# Fitting a nanobody to an Arm DNA-binding domain

Exposed aromatic rings and aliphatic side chains lie among charged groups at this site on an Arm DNA-binding domain-containing protein from Bacteroidales. The chemical problem is to cover greasy surface while leaving the polar groups access to water or a partner. All structures and binding outcomes here are computed, not measured.

Target sequence: MEKINLYVAVEQMKRITISRGTFSIKFRKWNRQTRDGGDMVILTAARLRKKATDESIENSSYKLFLTDTTTGRPLNCWECLVMEFNGKRITI

Starting nanobody: EVQLVESGGGVVQPGGSLRLSCAASGFTISRYVLYWYRQAAGIERELIASILPGGITFYVDSVKGRFTISRDNSENTMYLQMNSLRAEDTGLYYCAALNMAAYRQGNPGGSSYWGQGTLVTVSS

Structure prediction before any mutation:
Amino acid sequence: MEKINLYVAVEQMKRITISRGTFSIKFRKWNRQTRDGGDMVILTAARLRKKATDESIENSSYKLFLTDTTTGRPLNCWECLVMEFNGKRITI
Amino acid sequence: EVQLVESGGGVVQPGGSLRLSCAASGFTISRYVLYWYRQAAGIERELIASILPGGITFYVDSVKGRFTISRDNSENTMYLQMNSLRAEDTGLYYCAALNMAAYRQGNPGGSSYWGQGTLVTVSS
């Protein structure tokens, strides 16, 4: 599998979003109850979004704010839990 | 100069335990995201666990419940406690550190450090 550095991937996410495109992303959810990583999430067509004004997110500077464009639903994920971006494995 | 040095690898029976250490020098780990990766023969290096500065931990499904990542900022050392070891856990175990502040400032080449790896062999 081809690899991409996390910083480069996030910069590409920004550029794709500005260009009104979408990207695929695979990440692990964080389970607050068990305080560990949980199920794998795959979004086939995502964009970055701004945090909503009524959305209180602890540690927001460590997170990516996403829209799943296939459902319109907002999500967030830990940046360090991103596993794949556009079919490439994330490296640090 | 910056180093991460893994230790604690060895040969162990299935069902056994090992504790890996990752000692950092040349920087303080307190503000870094810390990771354990492993690489089995013929396979790409895979992330297995990570721990954030605030103590939030992450595990892949294959190790969850068996492995525990931890950090001791006073010893400048990260650990991986591995219990209930299986043959498929055999591989080279690497620690890594990511400085999120340097990363976000656009300095990705200076923001991560890797250790050399320590070998874990699980065999009967």

Numbering is sequential along each chain and follows no antibody scheme. Residues belong to the binder unless marked as the target's. Each round mutates the template, the best design so far, and is compared with it.

## Round 1: I56→W, F58→L, Y59→E

What happens when CDR2 gains a tryptophan, a leucine and an acid?

Prediction: The modelled interaction stays about the same, and the template is kept. W56 packs against target W30 and W78, as isoleucine does. L58 keeps phenylalanine's contact with target L81 and adds target W30 and G37. Possibly offsetting this, E59 replaces a marginal contact with a like charge near target D36, and T57 loses its backbone hydrogen bond to target G37.

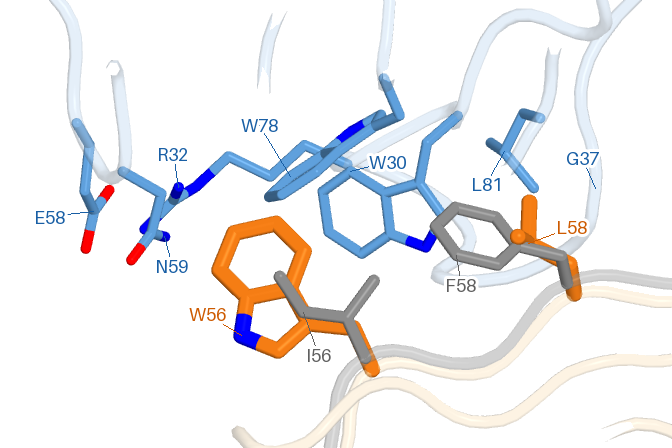
F58→L and I56→W, with old side chains gray, new ones orange, and target residues including W30, W78 and L81 blue. These views use one predicted model apiece and draw its polar contacts as dashes; some don't hold up in repeat predictions, and the text doesn't count them.

## Round 2: I56→P, Y103→F

How does a CDR2 proline fare alongside the removal of a CDR3 hydroxyl?

Prediction: Little changes in the modelled interaction, so neither mutation is kept. Y103 hydrogen-bonds to target E79 and the backbone of target L6 and Y7, and packs against all three. F103 retains only the packing on target L6 and Y7, suggesting that the bonds are dispensable. P56 holds target W30 but loses target W78.

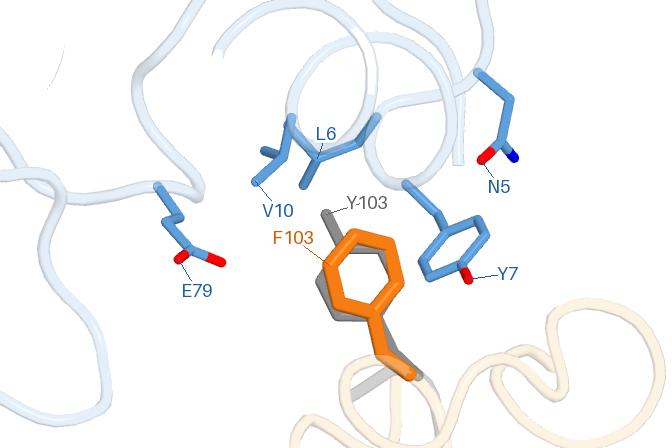
Y103→F beside target L6, Y7 and E79.

## Round 3: L98→V, Y103→D

What follows from shortening two CDR3 side chains and making one acidic?

Prediction: The modelled interaction gets weaker, and the template stands. There, L98 rests on target I92 and Y103 covers target L6, Y7 and E79. The variant cannot be placed reliably, but aspartate plausibly sacrifices packing and repels target E79. The shorter valine may also contribute.

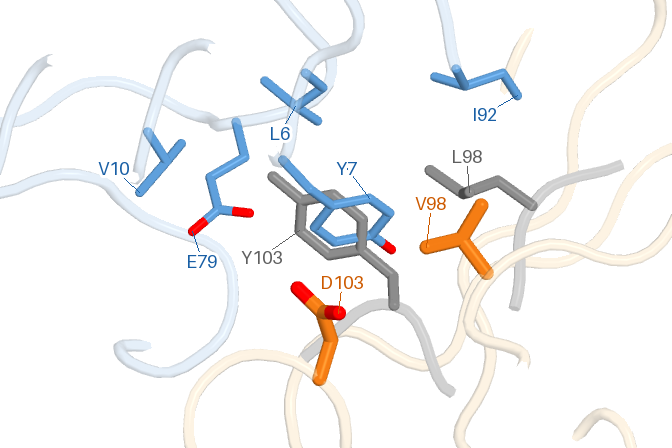
Y103→D and L98→V with target L6, Y7, E79 and I92.

## Round 4: I56→P, T57→I, Y103→L

What if position 103 becomes aliphatic while two CDR2 neighbours change?

Prediction: The modelled interaction holds roughly level, leaving the template in place. Of tyrosine's partners, L103 retains only target Y7, so a ring appears unnecessary. P56 still meets target W30 and W78. I57 preserves the hydrogen bond to target G37, which uses only backbone atoms.

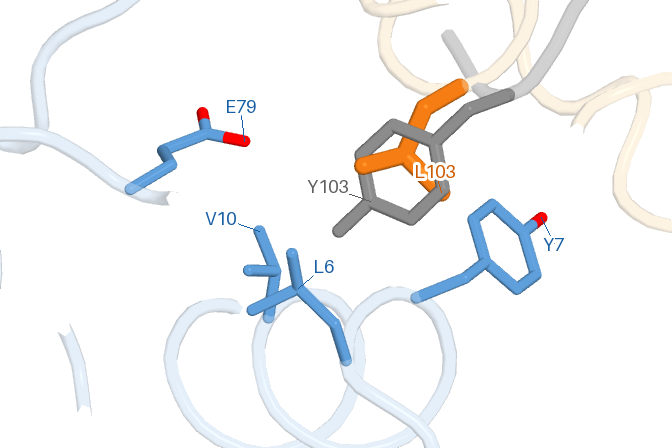
Y103→L near target L6, Y7, V10 and E79.

## Round 5: L52→W, T57→Y, A96→R

How does the interface respond to three larger side chains?

Prediction: Together they weaken the modelled interaction and are discarded. In the template, L52 lies against target W78 and C80, T57 bonds to target G37, and A96 in CDR3 grazes target I92. Crowding is a reasonable guess, but no dependable structure shows where.

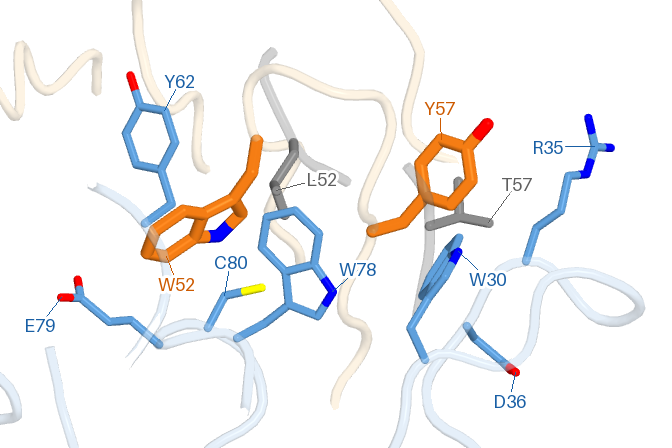
T57→Y and L52→W among target W30, D36, W78 and C80.

## Round 6: I56→N, A102→L, Y103→D

What comes of making two contact residues polar and adding a CDR3 leucine?

Prediction: The modelled interaction gets much weaker, and the template stays. A102 has no steady partner, whereas I56 and Y103 both cover target aromatics. The new contacts are uncertain. Aspartate at 103 is again a suspect, though the larger loss than in round 3 suggests that its companions matter too.

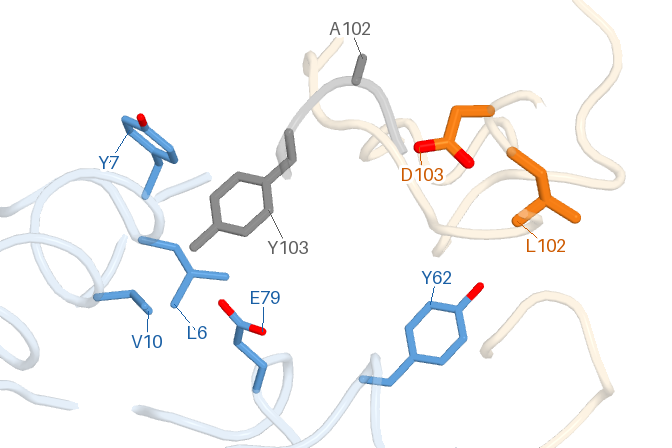
Y103→D and A102→L overlaid on the template's pose, near target Y7, Y62 and E79.

## Round 7: T57→Q, Y103→W

Does a larger ring at 103, paired with glutamine at 57, change the picture?

Prediction: The modelled interaction is essentially unchanged, and the template remains. W103 packs against target Y7 and V10 without tyrosine's hydrogen bonds, and Q57 only brushes the target, losing the bond to its G37. New packing may compensate: P53 on target Y62, K64 on target D36 and L98 on target Y7.

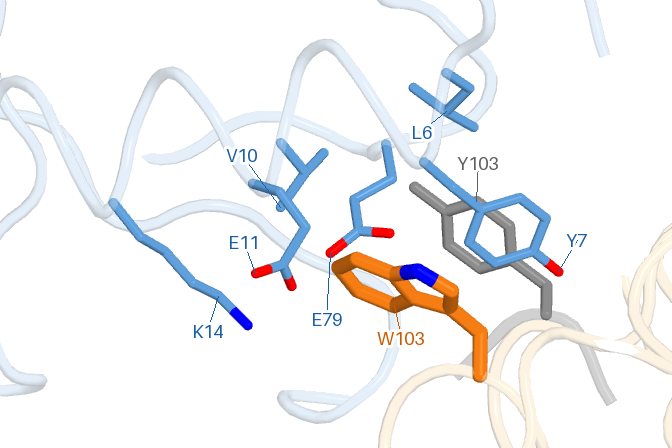
Y103→W beside target Y7, V10 and E79.

## Round 8: F58→R, R104→I

What if CDR2 gains an arginine while CDR3 gives one up?

Prediction: A much weaker modelled interaction results, and both mutations are dropped. In the template, F58 packs against target L81, while R104 forms a salt bridge with target E79 and bonds to the backbone of target S61. The variant's geometry is unresolved. Burying a charge at 58, losing the salt bridge, or both could be responsible.

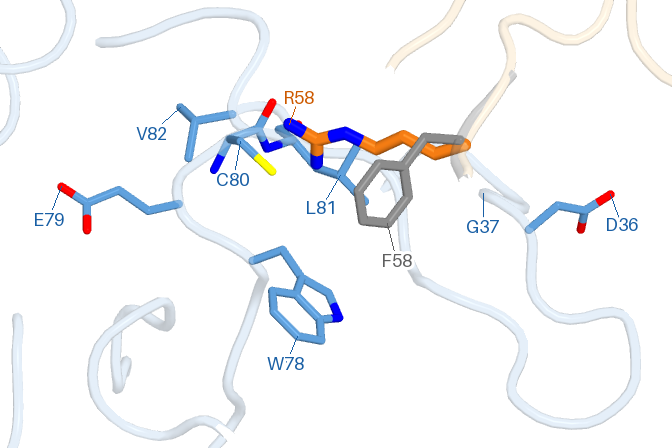
F58→R overlaid on the template's pose, near target G37, W78 and L81.

## Round 9: L52→M, I56→R

How do two long, flexible side chains fare in CDR2?

Prediction: They leave the modelled interaction about where it is and are not adopted. M52 keeps leucine's contacts with target W78 and C80. R56 still lies against target W30 and W78 and adds a salt bridge to target E58, perhaps cancelled by repulsion from target R32.

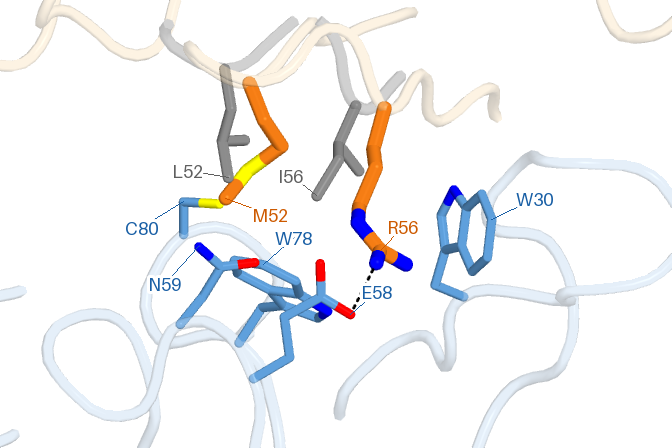
I56→R and L52→M with target W30, E58, W78 and C80.

## Round 10: F58→I, A96→P

What is the effect of isoleucine at 58 with proline at the base of CDR3?

Prediction: The modelled interaction is comparable, so the template carries on. I58 keeps target L81 and adds target W30, suggesting that a nonaromatic hydrophobe can serve. P96 loses alanine's faint touch on target I92. Elsewhere, S112 gains a hydrogen bond to target I92, but D61 nears the like-charged target D39, L52 leaves target C80, and T57 loses its bond to target G37.

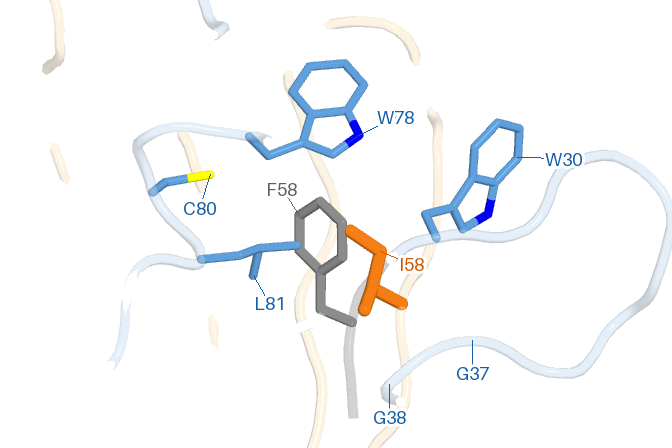
F58→I among target W30, G37 and L81.

## Round 11: P53→L, Y103→L, P108→L

What do three leucines across CDR2 and CDR3 do?

Prediction: The modelled interaction gets stronger, and this variant becomes the template. L53 reaches target S60, where proline has no steady contact. L103 gives up tyrosine's hydrogen bonds but covers target L6 and Y7, and L108 adds target N5 to proline's contact with target Y7.

Y35 and S112 also gain hydrogen bonds to the backbone of target C80 and I92 respectively, and M100 meets target C80. Replacing two prolines may let the loops settle closer, but no single mutation can take the credit.

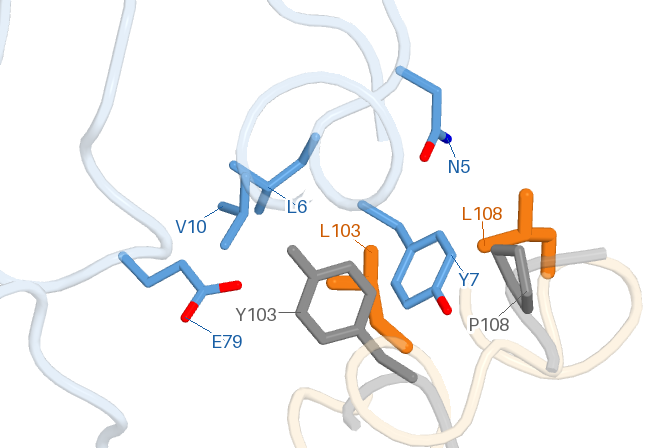
Y103→L and P108→L beside target N5, L6 and Y7.

## Round 12: F58→N, L108→E

What happens when an amide and an acid replace two hydrophobes?

Prediction: The modelled interaction becomes far weaker, and the template is retained. In it, F58 nestles among target R28, K29, W30, G37, G38, W78 and L81, while L108 covers target N5 and Y7. No trustworthy arrangement emerges for the variant, whose polar groups probably pay a price for leaving water.

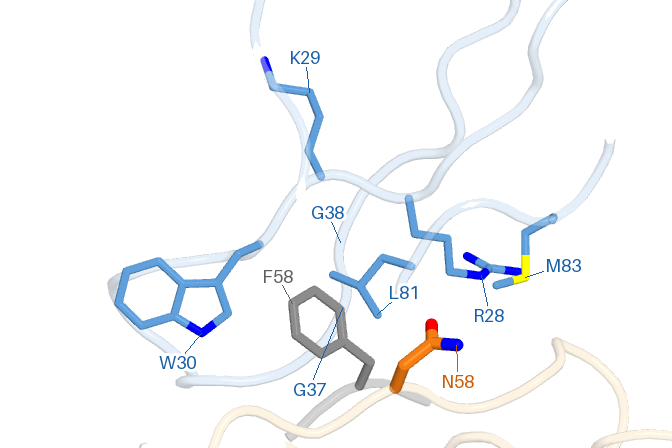
F58→N among target R28, W30, G37 and L81.

## Round 13: I56→S, T57→I

What if a hydroxyl and a hydrophobe trade places in CDR2?

Prediction: The pair strengthens the modelled interaction and joins the template. S56 keeps target W30 but releases target W78. T57 only skims target W30, D36 and G37, whereas I57 makes a backbone hydrogen bond to target W30. K64 gains packing on target D36, while L52 and M100 lose target C80. A shift of the loop may explain the gain, since I57 brings no evident benefit in the combination of round 4.

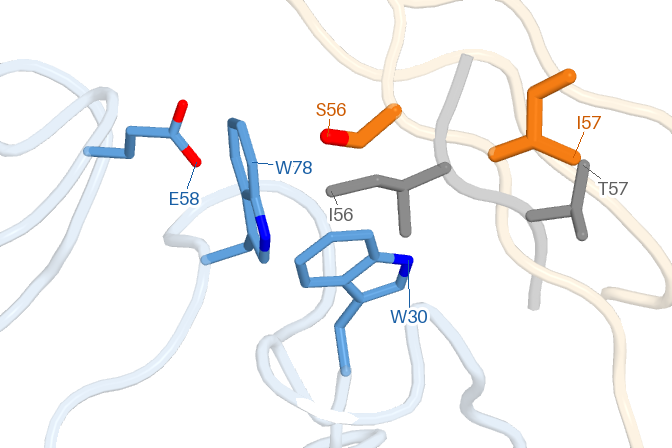
I56→S and T57→I near target W30, E58 and W78.

## Round 14: R31→T, A102→L

What results from removing a CDR1 charge and enlarging a CDR3 alanine?

Prediction: The modelled interaction gets stronger, and both mutations enter the template. Neither position touches the target steadily before or after, so the contacts do not explain the gain.

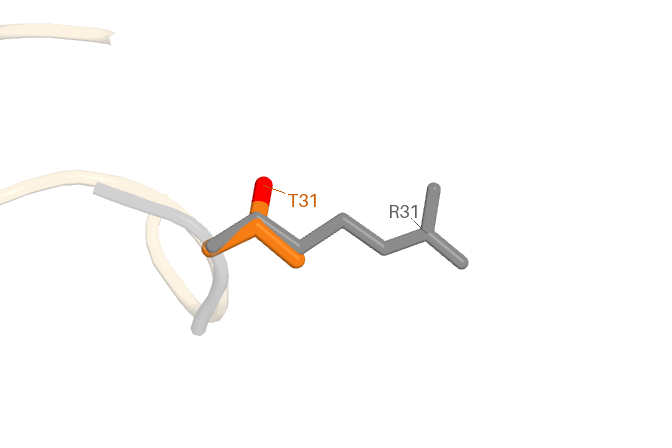
R31→T, with no target residue close enough to draw.

## Round 15: Y35→I, L52→N

How do isoleucine in CDR1 and asparagine in CDR2 fare together?

Prediction: The modelled interaction weakens sharply, and neither is kept. Y35 bonds to the backbone of target C80 and rests on target I92, while L52 now contacts target W30, W78 and L81. The variant's placement is uncertain, but isoleucine lacks the bonding hydroxyl, and asparagine seems ill-suited to that greasy patch.

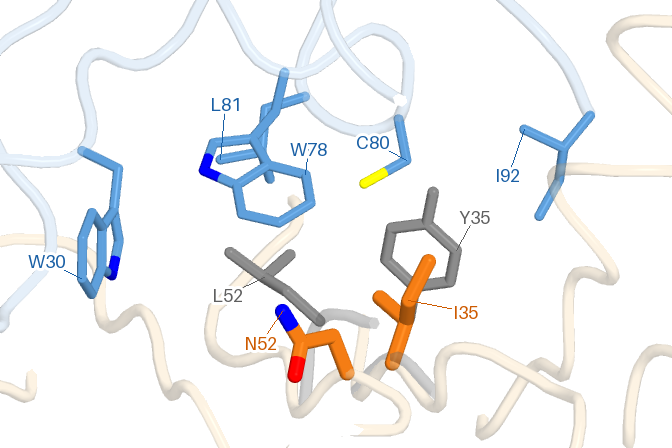
L52→N and Y35→I overlaid on the template's pose, with target W30, W78, C80 and I92.

## Round 16: L52→W, M100→W, G106→V

What does extra hydrophobic bulk in CDR2 and CDR3 bring?

Prediction: It makes the modelled interaction much weaker, so the template stands. There, L52 sits against target W30, W78 and L81, M100 meets target E79, and G106 grazes target Y7. The new contacts cannot be assigned. Tryptophan may overfill either site, and valine may restrict a loop that needs glycine's flexibility.

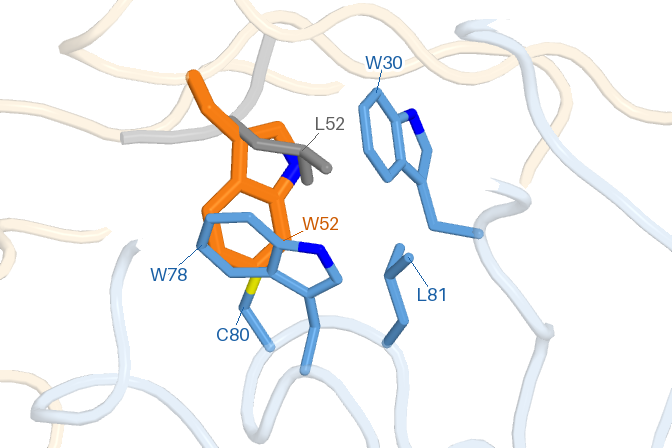
L52→W overlaid on the template's pose, beside target W30, W78 and L81.

## Round 17: L52→F, S112→E

What about phenylalanine at 52, with an acid late in CDR3?

Prediction: The modelled interaction is far weaker, and the pair is set aside. No reliable complex emerges. A rigid ring may fit poorly where leucine meets target W30, W78 and L81. Glutamate may also disrupt serine's packing and hydrogen bond with I92, the target's last residue.

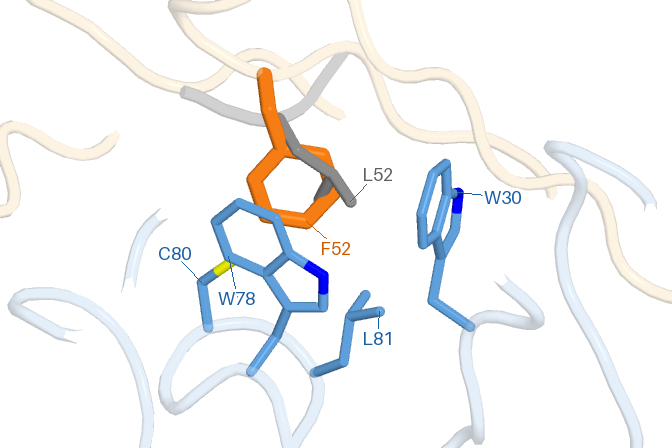
L52→F overlaid on the template's pose, near target W30, W78, C80 and L81.

## Round 18: Y35→E, F58→S, G106→R

What follows when two aromatics and a glycine become polar or charged?

Prediction: The modelled interaction gets much weaker, leaving the template unchanged. The mutations remove the Y35 side chain from target C80 and I92, and the F58 ring from target R28, W30, G37 and L81. Arginine adds bulk where G106 skims target Y7. Lost packing is a likely cause, though the variant's contacts are unresolved.

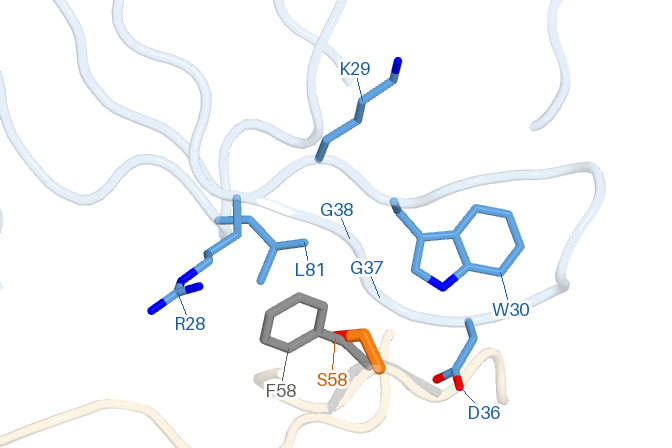
F58→S overlaid on the template's pose, among target R28, W30, G37 and L81.

## The resulting design

The best design is the template from round 14, carrying R31→T, P53→L, I56→S, T57→I, A102→L, Y103→L and P108→L. Its modelled interaction is much stronger than the starting nanobody's, and its interface is predicted with moderate confidence.

Final nanobody: EVQLVESGGGVVQPGGSLRLSCAASGFTISTYVLYWYRQAAGIERELIASILLGGSIFYVDSVKGRFTISRDNSENTMYLQMNSLRAEDTGLYYCAALNMALLRQGNLGGSSYWGQGTLVTVSS

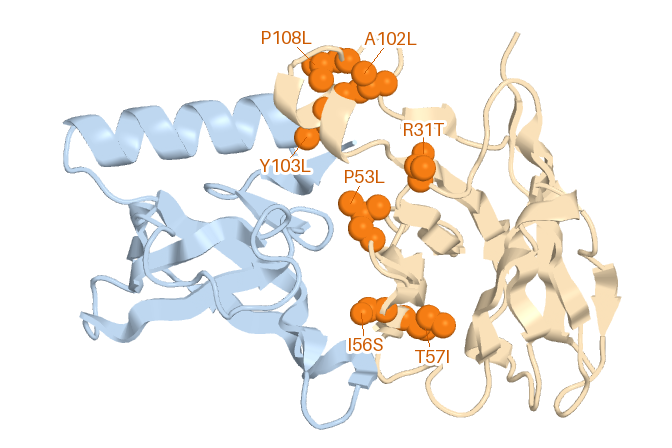
The whole final complex, with the target pale blue, the binder pale orange, and side chains that differ from the start as orange spheres.

## What this target wants

The predictions favor a hydrophobic CDR2 core against target W30, W78 and L81: leucine or methionine at 52, and phenylalanine, leucine or isoleucine at 58. Position 56 accepts varied chemistry, while 57 bonds through its backbone; serine and isoleucine there are favored as a pair. Around target L6 and Y7, position 103 suits an aromatic or leucine, with the best results alongside leucines at 53 and 108.

The favored design also surrounds target I92 with Y35, L98, S112 and W114. It keeps hydroxyls at 35 and 112 for hydrogen bonds to the target's backbone, and salt bridges from E44 to target K3 and from R104 to target E79.

Because mutations come in groups, individual blame remains an inference. The predictions nevertheless argue against rings or asparagine at 52, polar or charged residues at 58, acids at 103, 108 or 112, and giving up Y35 or R104.